Mutating a helical minibinder against a bacterial acetyltransferase

The target is the [ribosomal protein bS18]-alanine N-acetyltransferase of Neptunomonas.

Target sequence: MNRYCVAALAASDIPAIGVLETCCLPHEAWSESQLLAHLQHPDTLNMGVYDQDRLIAFAISRVVLDEVELYQIATHPAYAGQGVASQLLSSLVTRWRSQHCTVALLEVNASNVAALRLYAKIGFVENGRRRGYYQTEAGKQDAVLMQLSI

Starting binder: SRREEERESLIRRAHRLRRWMERIMRFARNFYGDDGDEEEFWRNYGPYDDDYDDYQDLKEQLRAVEEQLAQ

Predicted complex (target, then binder):
């Protein structure tokens, strides 16, 4: 029985997205006005996973021509290890294909082993790196650039 | 056509330059705790931030691509 619902994000989700960003993506948080502008833009594909009315994971992406970039994906730590992020990302890939995207791109901190494993399981492959792309309290860290053929 | 492919390549490049600049600016704002205007932000923190030169280089590259697209 599917306990969680996967559905498109709405503007009413913005406060919950902000909470997830702060706890999971502390150096990449967007303002509420930036999130609103993104969700309202026609060339975006944005999905969440809900436990009843509670947003427990989200992903936002942007289509440019036939390419899509995954901007953020986060899962509430209390729901880790349940395949939520994998289900969300797989659902998103299906949506990207239906919108005639031919390639998906993302950038991930090289130290984020969990995300790297998730992306590899979905079929993303590394296609580059950017040195010092992320600034953190521990200093600069590299980005791994990954690509999925859709 | 080759001309259409070249224009699409420029569009993709402009998008990636903007994304990289946005990430630098977002990280810097979070690091210094300052959401101020971009011009004033770099005036205040640029002399002390290792990413300032990279940000300005990306900005110049973006300007060049945008000029090509406007033609």
């Amino acid at each position: 029985m599917n306990r969680y619902c996967v559905a498109a994000l709405a503007a009413s989700d913005i406060p919950a997205i902000g909470v997830l960003e702060t706890c999971c993506l502390p150096h990449e948080a967007w303002s509420e006005s930036q999130l609103l502008a993104h969700l309202q833009h026609p060339d975006t594909l944005n999905m969440g996973v809900y436990d009843q009315d509670r947003l427990i994971a989200f992903a936002i992406s942007r289509v440019v021509l036939d390419e899509v970039e995954l901007y953020q994906i986060a899962t509430h730590p209390a729901y880790a290890g349940q395949g939520v992020a994998s289900q969300l990302l797989s659902s998103l890939v299906t949506r990207w294909r239906s919108q005639h995207c031919t390639v998906a791109l993302l950038e991930v901190n090289a130290s984020n082993v969990a995300a790297l494993r998730l992306y590899a399981k979905i079929g993303f492959v590394e296609n580059g790196r950017r040195r010092g792309y992320y600034q953190t309290e521990a200093g600069k860290q590299d980005a791994v650039l990954m690509q999925l053929s859709i | 056509s080759r001309r259409e492919e070249e224009r699409e390549s420029l569009i993709r490049r402009a998008h990636r330059l903007r994304r990289w600049m946005e990430r630098i600016m977002r990280f810097a704002r979070n690091f210094y705790g300052d959401d101020g205007d971009e011009e004033e932000f770099w005036r205040n923190y640029g002399p002390y931030d290792d990413d300032y030169d990279d940000y300005q280089d990306l900005k110049e590259q973006l300007r060049a691509v945008e000029e090509q697209l406007a033609q």

All structures and binding effects here are computed, not measured, and may be mistaken.

Trial 1 is R12I+W20F+R23Y+D51S. In the binder's first helix, Arg12 pairs with target Asp66 and Glu67, Trp20 lies against target Arg130 and Tyr133, and Arg23 pairs with target Glu28 and Glu107. Asp51, in the third helix, pairs with target Lys140. Predicted affinity decreases, and no reliable binding mode emerges. Losing positive charge opposite acidic residues is one possible cause.

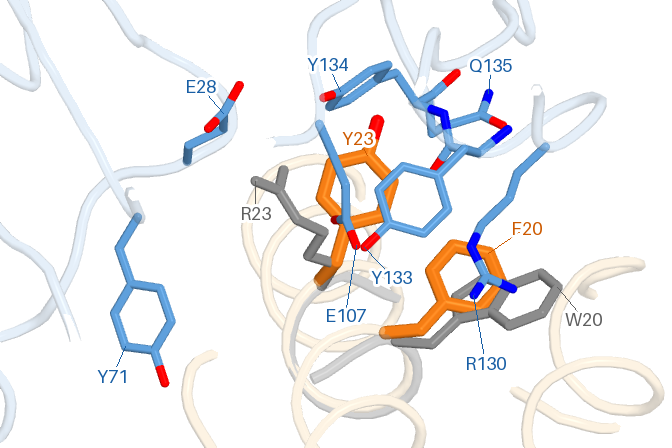
R23Y and W20F, overlaid on the earlier pose near target Glu28, Glu107, Arg130 and Tyr133, with old side chains gray, new ones orange and target residues blue. Each close-up shows one of several predicted models, with close polar atoms joined by dashes; only those that persist from model to model count as bonds in the text.

Trial 2 makes E8D+R12E+F27W. Binder Glu8 and Arg12 touch target Leu65, and binder Phe27 meets target His27 and Gln135. The calculation disfavors the variant and cannot place it with confidence. A glutamate at position 12 would plausibly repel the acids that the arginine attracts.

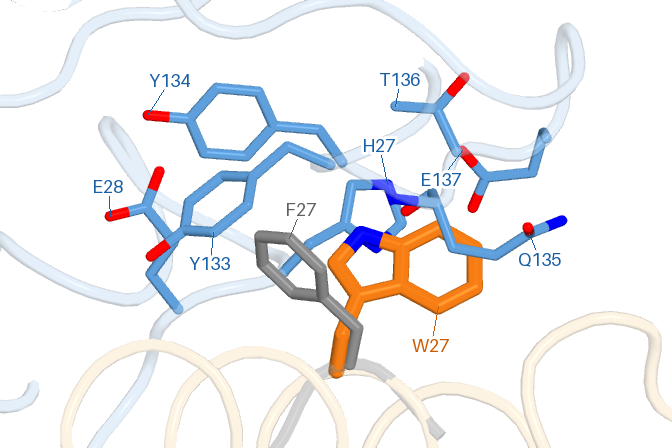
F27W, overlaid on the earlier pose near target His27, Tyr133 and Gln135.

Trial 3 combines H15F+E22D+F27R. Binder His15 touches target Val64 and hydrogen-bonds to target Glu69, Glu22 has no lasting contact, and Phe27 sits as before. Predicted binding is essentially unchanged, so the starting design remains the incumbent. Phe15 gives up the hydrogen bond but spreads over target Arg62, Val64 and Tyr71, while Arg27 bonds to the backbone of target Tyr133. Gains and losses may cancel.

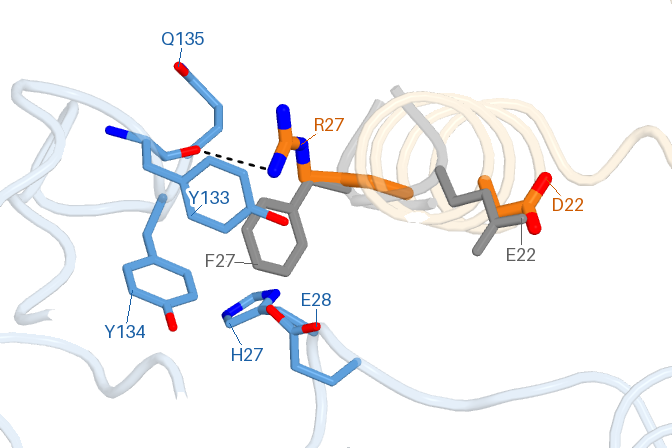
F27R and E22D, with target His27, Tyr133 and Gln135.

Trial 4, F27L+N30I+D51E, alters binder Phe27, the Asp51 salt bridge, and Asn30, which hydrogen-bonds to the backbone of target His27. The set is computed to be unfavorable, and its position on the target is uncertain. Isoleucine has no polar group to replace the asparagine's bond, which may contribute.

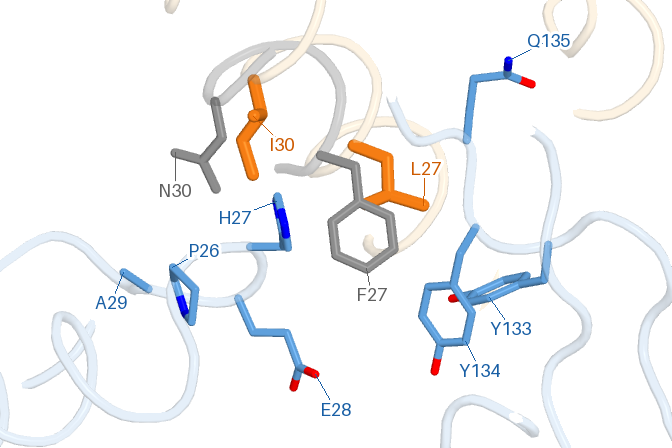
F27L and N30I, with target Pro26, His27, Glu28 and Ala29.

Trial 5 is W20H+D51S, replacing the binder ring beside target Arg130 and Tyr133 and the partner of target Lys140. Predicted affinity increases, and this design becomes the incumbent. His20 still lies against both target residues and now hydrogen-bonds to them, while binder Ile24 and Phe31 reach target Tyr133 and Gln135. A small polar ring probably suits this polar site. Ser51 has no steady contact, so the lost salt bridge appears dispensable, although neither mutation is tested alone.

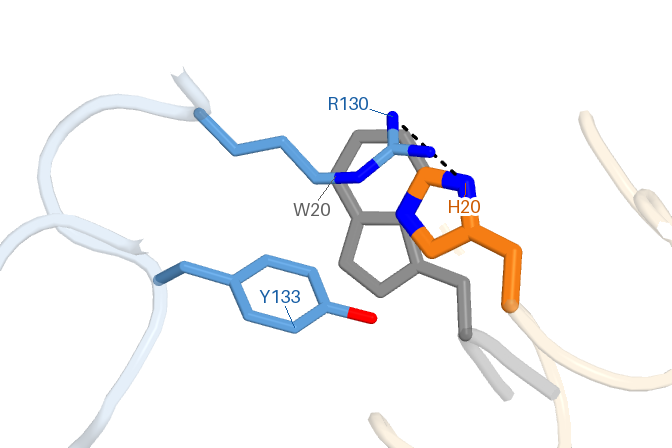
W20H, with target Arg130 and Tyr133.

Trial 6 introduces R12G+N30T. In the incumbent, Arg12 touches target Leu65 and Glu67 and pairs with target Asp66, while Asn30 bonds to the target backbone at His27 and Ala29. Predicted binding is sharply reduced, with no dependable model of the complex. Glycine removes the charged side chain and tends to weaken helices, and threonine may be too short to reach the target loop.

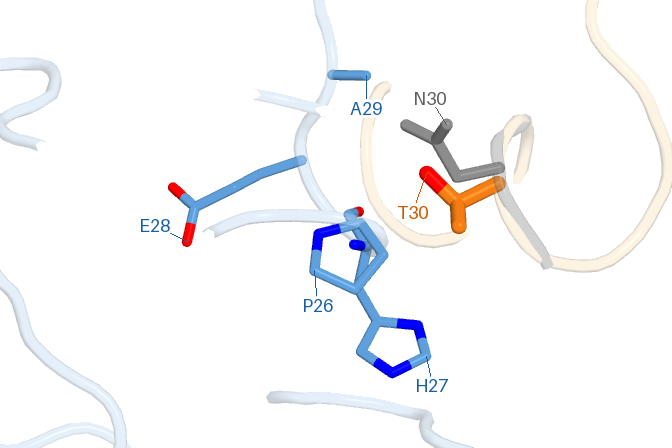
N30T, overlaid on the earlier pose near target His27 and Ala29.

Trial 7 tests I11M+R19E+F27A. Binder Ile11 rests against target Leu65, Arg19 pairs with target Glu69 beside Tyr71, and Phe27 now touches target His27, Glu28 and Tyr134. The calculation strongly disfavors the combination and leaves its placement unresolved. Charge reversal opposite Glu69 and the loss of a large contact surface at position 27 are both plausible causes.

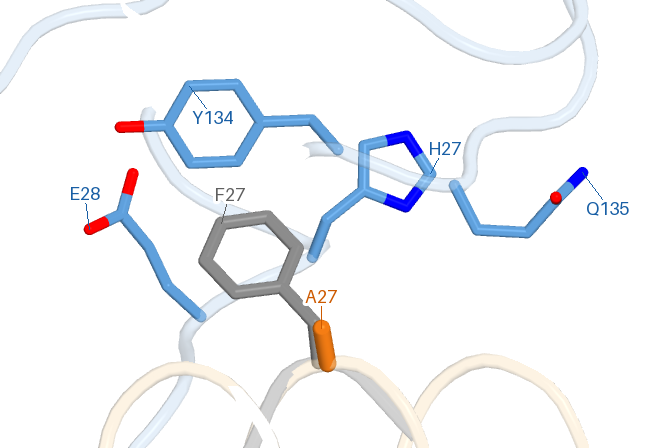
F27A, overlaid on the earlier pose near target His27, Glu28 and Tyr134.

Trial 8, I11V+R16A+F27R, changes binder Ile11 and Phe27 again, together with Arg16, the salt-bridge partner of target Glu67. These mutations are predicted to destabilize the complex. Val11 still reaches target Leu65 and Arg27 pairs with target Glu28, but Ala16 has no steady partner. Binder Ile24 and Phe31 also lose their contacts. The missing bridge to Glu67 is a reasonable suspect.

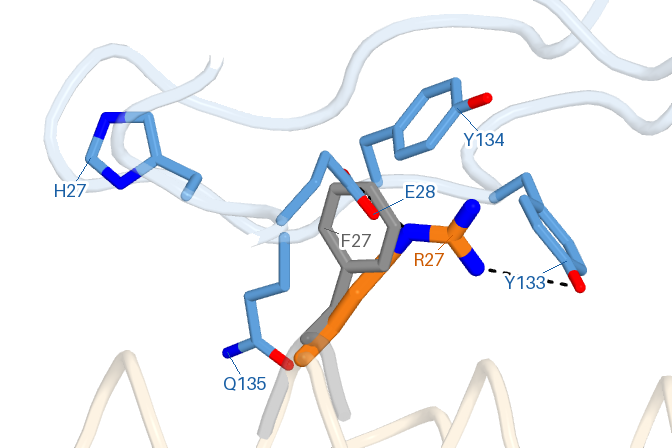
F27R, with target Glu28, Tyr133 and Tyr134.

Trial 9 makes R23H+R26F+F31Y. Binder Arg23 now pairs with target Glu69 and Glu107, though close to the like charge of target Arg130. Arg26 lies along target Glu28 and Trp30, and Phe31 touches target Gln135. Predicted affinity decreases greatly, and no trustworthy pose results. Both arginines give way to rigid rings, which may fit this acidic surface poorly.

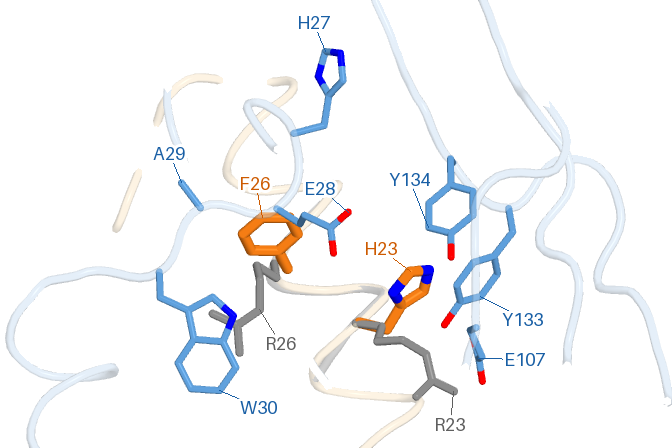
R23H and R26F, overlaid on the earlier pose near target Glu28, Trp30 and Glu107.

Trial 10 is E8K+R12K+F27R. Binder Glu8 and Arg12 adjoin target Leu65, with Arg12 bridging to target Asp66, and Phe27 meets target His27, Glu28 and Tyr134. The calculation favors this variant, making it the incumbent. Both lysines preserve the earlier contacts, and Arg27 pairs with target Glu28 and hydrogen-bonds to target Tyr133. Added positive charge probably complements the acidic loops. F27R also appears in trials 3 and 8 without a net gain, so it cannot simply be given the credit.

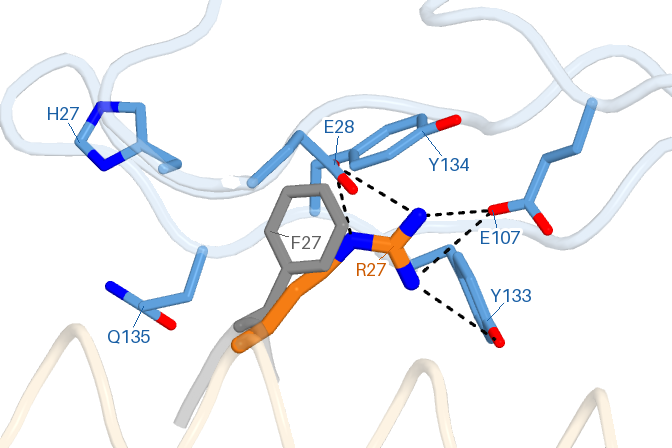
F27R, with target Glu28, Glu107, Tyr133 and Tyr134.

Trial 11 combines R19M+R23N+Q68R. Binder Arg19 and Arg23 both pair with target Glu69, and Arg23 also with target Glu107, near Arg130. Binder Gln68, in the third helix, has no regular target contact. Predicted binding is improved despite the loss of these salt bridges, and all three mutations are carried forward. Met19 settles against target Trp30 and Tyr71, Asn23 hydrogen-bonds to target Tyr133, and Arg68 stays clear of the interface. Methionine's flexible nonpolar chain likely suits the aromatic rings, while asparagine may relieve repulsion from Arg130.

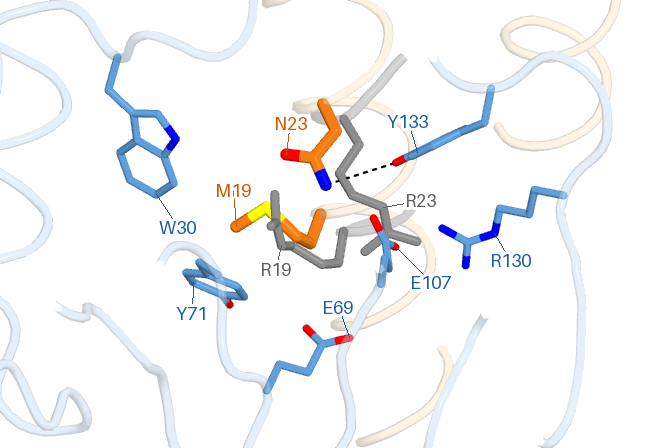
R23N and R19M, with target Trp30, Glu69, Tyr71, Arg130 and Tyr133.

Trial 12, K8A+N23Y, replaces binder Lys8, which leans on target Leu65, and Asn23, which bonds to target Tyr133. The pair is computed to be highly unfavorable. Ala8 only grazes Leu65. Tyr23 contacts target Glu28, Tyr133 and Tyr134 but lacks the hydrogen bond, and binder Arg27 loses its bridge to Glu28. The bulky ring may displace its neighbor, so broader contact need not mean a better fit.

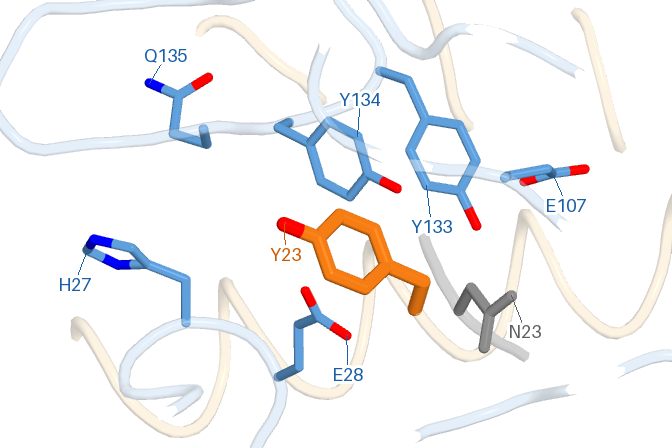
N23Y, with target Glu28, Tyr133 and Tyr134.

Trial 13 introduces M25L+R27F+R29Q+D35R. Of these binder residues only Arg27 steadily engages the target, at Glu28 and Tyr133; Met25 and Arg29 lie in the first helix and Asp35 in the following loop. The mutations are predicted to stabilize the complex, and the variant becomes the incumbent. The restored Phe27 lies against target Glu28, Tyr133 and Tyr134, and Arg35 reaches target Ser31. Binder Phe31 gains target Thr136, and binder Asp49 pairs with target Lys140. Aromatic packing and a wider interface may explain the gain. Leu25 and Gln29 make no steady contact, so any contribution from them is unexplained.

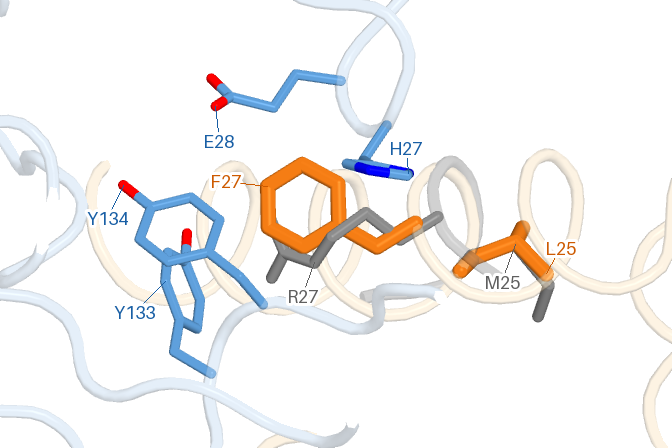
R27F and M25L, with target Glu28, Tyr133 and Tyr134.

Trial 14 tests N23H+R26M+N30T+R35E. Binder Asn23 bonds to target Tyr133, Arg26 touches target Ala29 and Trp30 and bonds to Gln34, Asn30 holds the target backbone, and Arg35 meets target Ser31. Predicted affinity decreases steeply, and the binder's placement becomes unreliable. Several hydrogen bonds are put at risk together, so the cost cannot be assigned to one mutation.

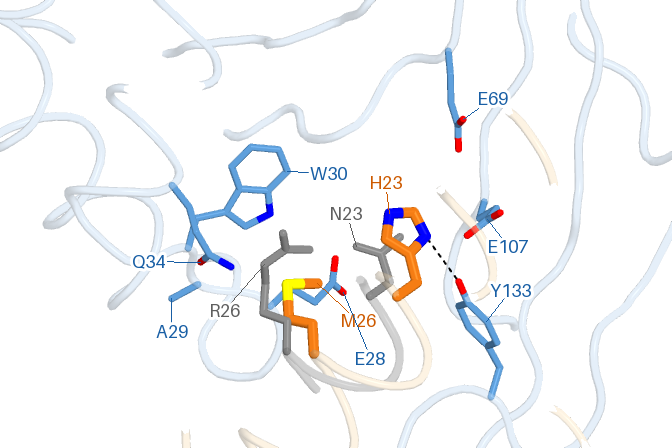
N23H and R26M, with target Ala29, Trp30, Gln34 and Tyr133.

Trial 15 is I24W+R35I. Binder Ile24 only brushes target Tyr133, and Arg35 touches target Ser31. Predicted binding is greatly reduced. Trp24 engages Tyr133 no better despite its size, Ile35 loses Ser31, and binder His20 shifts from target Arg130 to Glu107. These modest changes do not fully explain so large an effect.

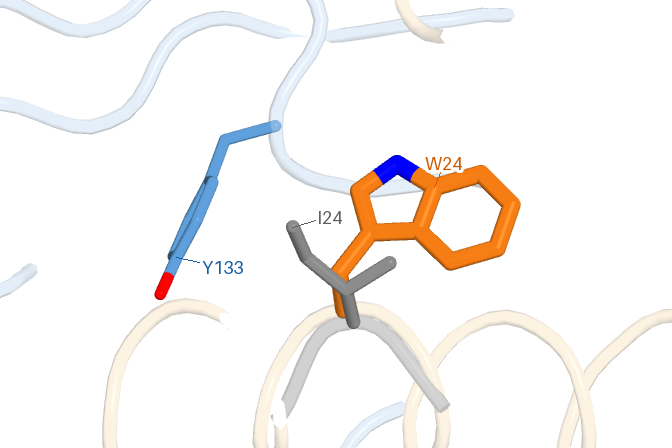
I24W, with target Tyr133.

Trial 16 makes K8R+H15Y+R26F+A28L. Binder Lys8 and His15 contact target Leu65 and Val64, Arg26 lies by target Trp30 and bonds to Gln34, and Ala28 skims target Gln135. The set is predicted to destabilize the complex severely, and yields no credible pose. Phenylalanine cannot supply the bond to Gln34, and the larger residues elsewhere may crowd the interface.

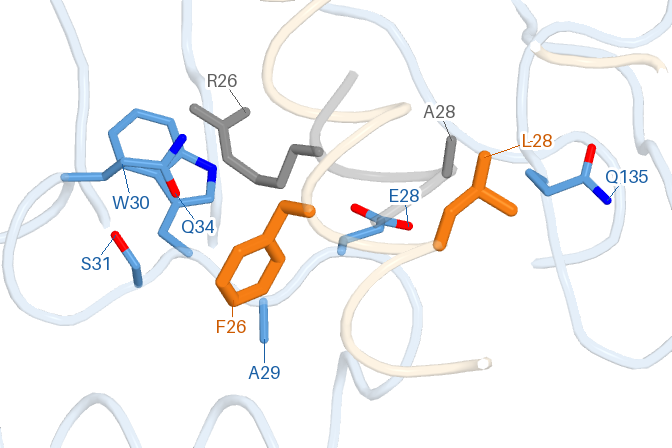
R26F and A28L, with target Ala29, Trp30, Gln34 and Gln135.

Trial 17 combines K8R+M19Q+F27M. Binder Lys8 adjoins target Leu65, Met19 sits against target Trp30 and Tyr71, and Phe27 against target Glu28, Tyr133 and Tyr134. The calculation heavily disfavors the variant, whose binding mode remains undetermined. A polar amide at 19 and the loss of the ring at 27 could each weaken packing against the target's aromatic residues.

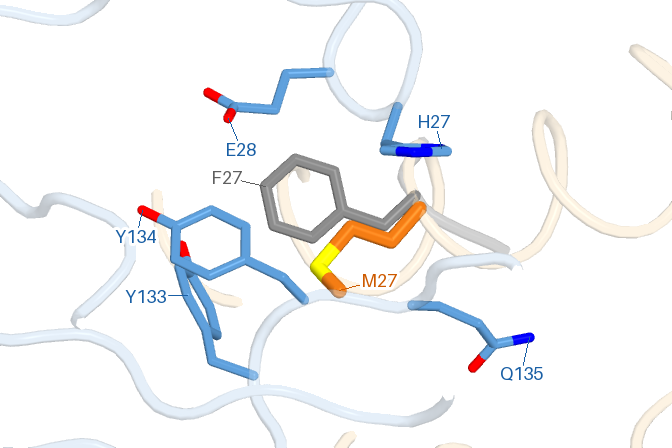
F27M, overlaid on the earlier pose near target Glu28, Tyr133 and Tyr134.

The best design overall is that of trial 13, which has a confidently modelled interface and far better predicted binding than the start. It carries E8K+R12K+R19M+W20H+R23N+M25L+R29Q+D35R+D51S+Q68R.

Final binder: SRREEERKSLIKRAHRLRMHMENILRFAQNFYGDRGDEEEFWRNYGPYDDSYDDYQDLKEQLRAVEERLAQ

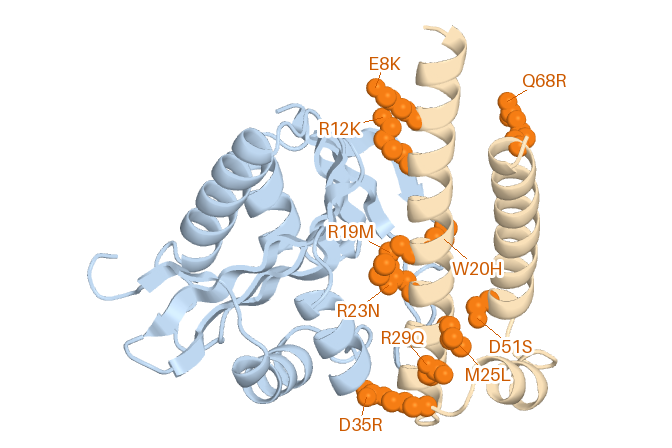
The final complex, with the target pale blue, the binder pale orange and side chains that differ from the start as orange spheres.

The predictions favor a binder whose first helix carries most of the interface, although the grouped mutations make each single preference an inference. Near target Leu65, Asp66 and Glu67, they favor positive side chains at binder positions 8, 12 and 16, with nonpolar Ile11 against Leu65 and His15 against Val64. In the middle, they favor methionine at 19 against target Trp30 and Tyr71, and compact polar residues, His20 and Asn23, beside target Arg130 and Tyr133. Position 27 accepts phenylalanine or arginine next to target Glu28 and Tyr133. Binder Arg26 and Asn30 supply hydrogen bonds to target Gln34 and the backbone at His27 and Ala29, while binder Phe31, Arg35 and Asp49 extend the edge to target Gln135, Ser31 and Lys140.

The changes to avoid are those found only in disfavored variants: removing the positive charge at binder position 12 or 16, placing an acid at 19, putting rings at 23, 24 or 26, replacing Asn30, and substituting alanine, leucine, methionine or tryptophan at 27.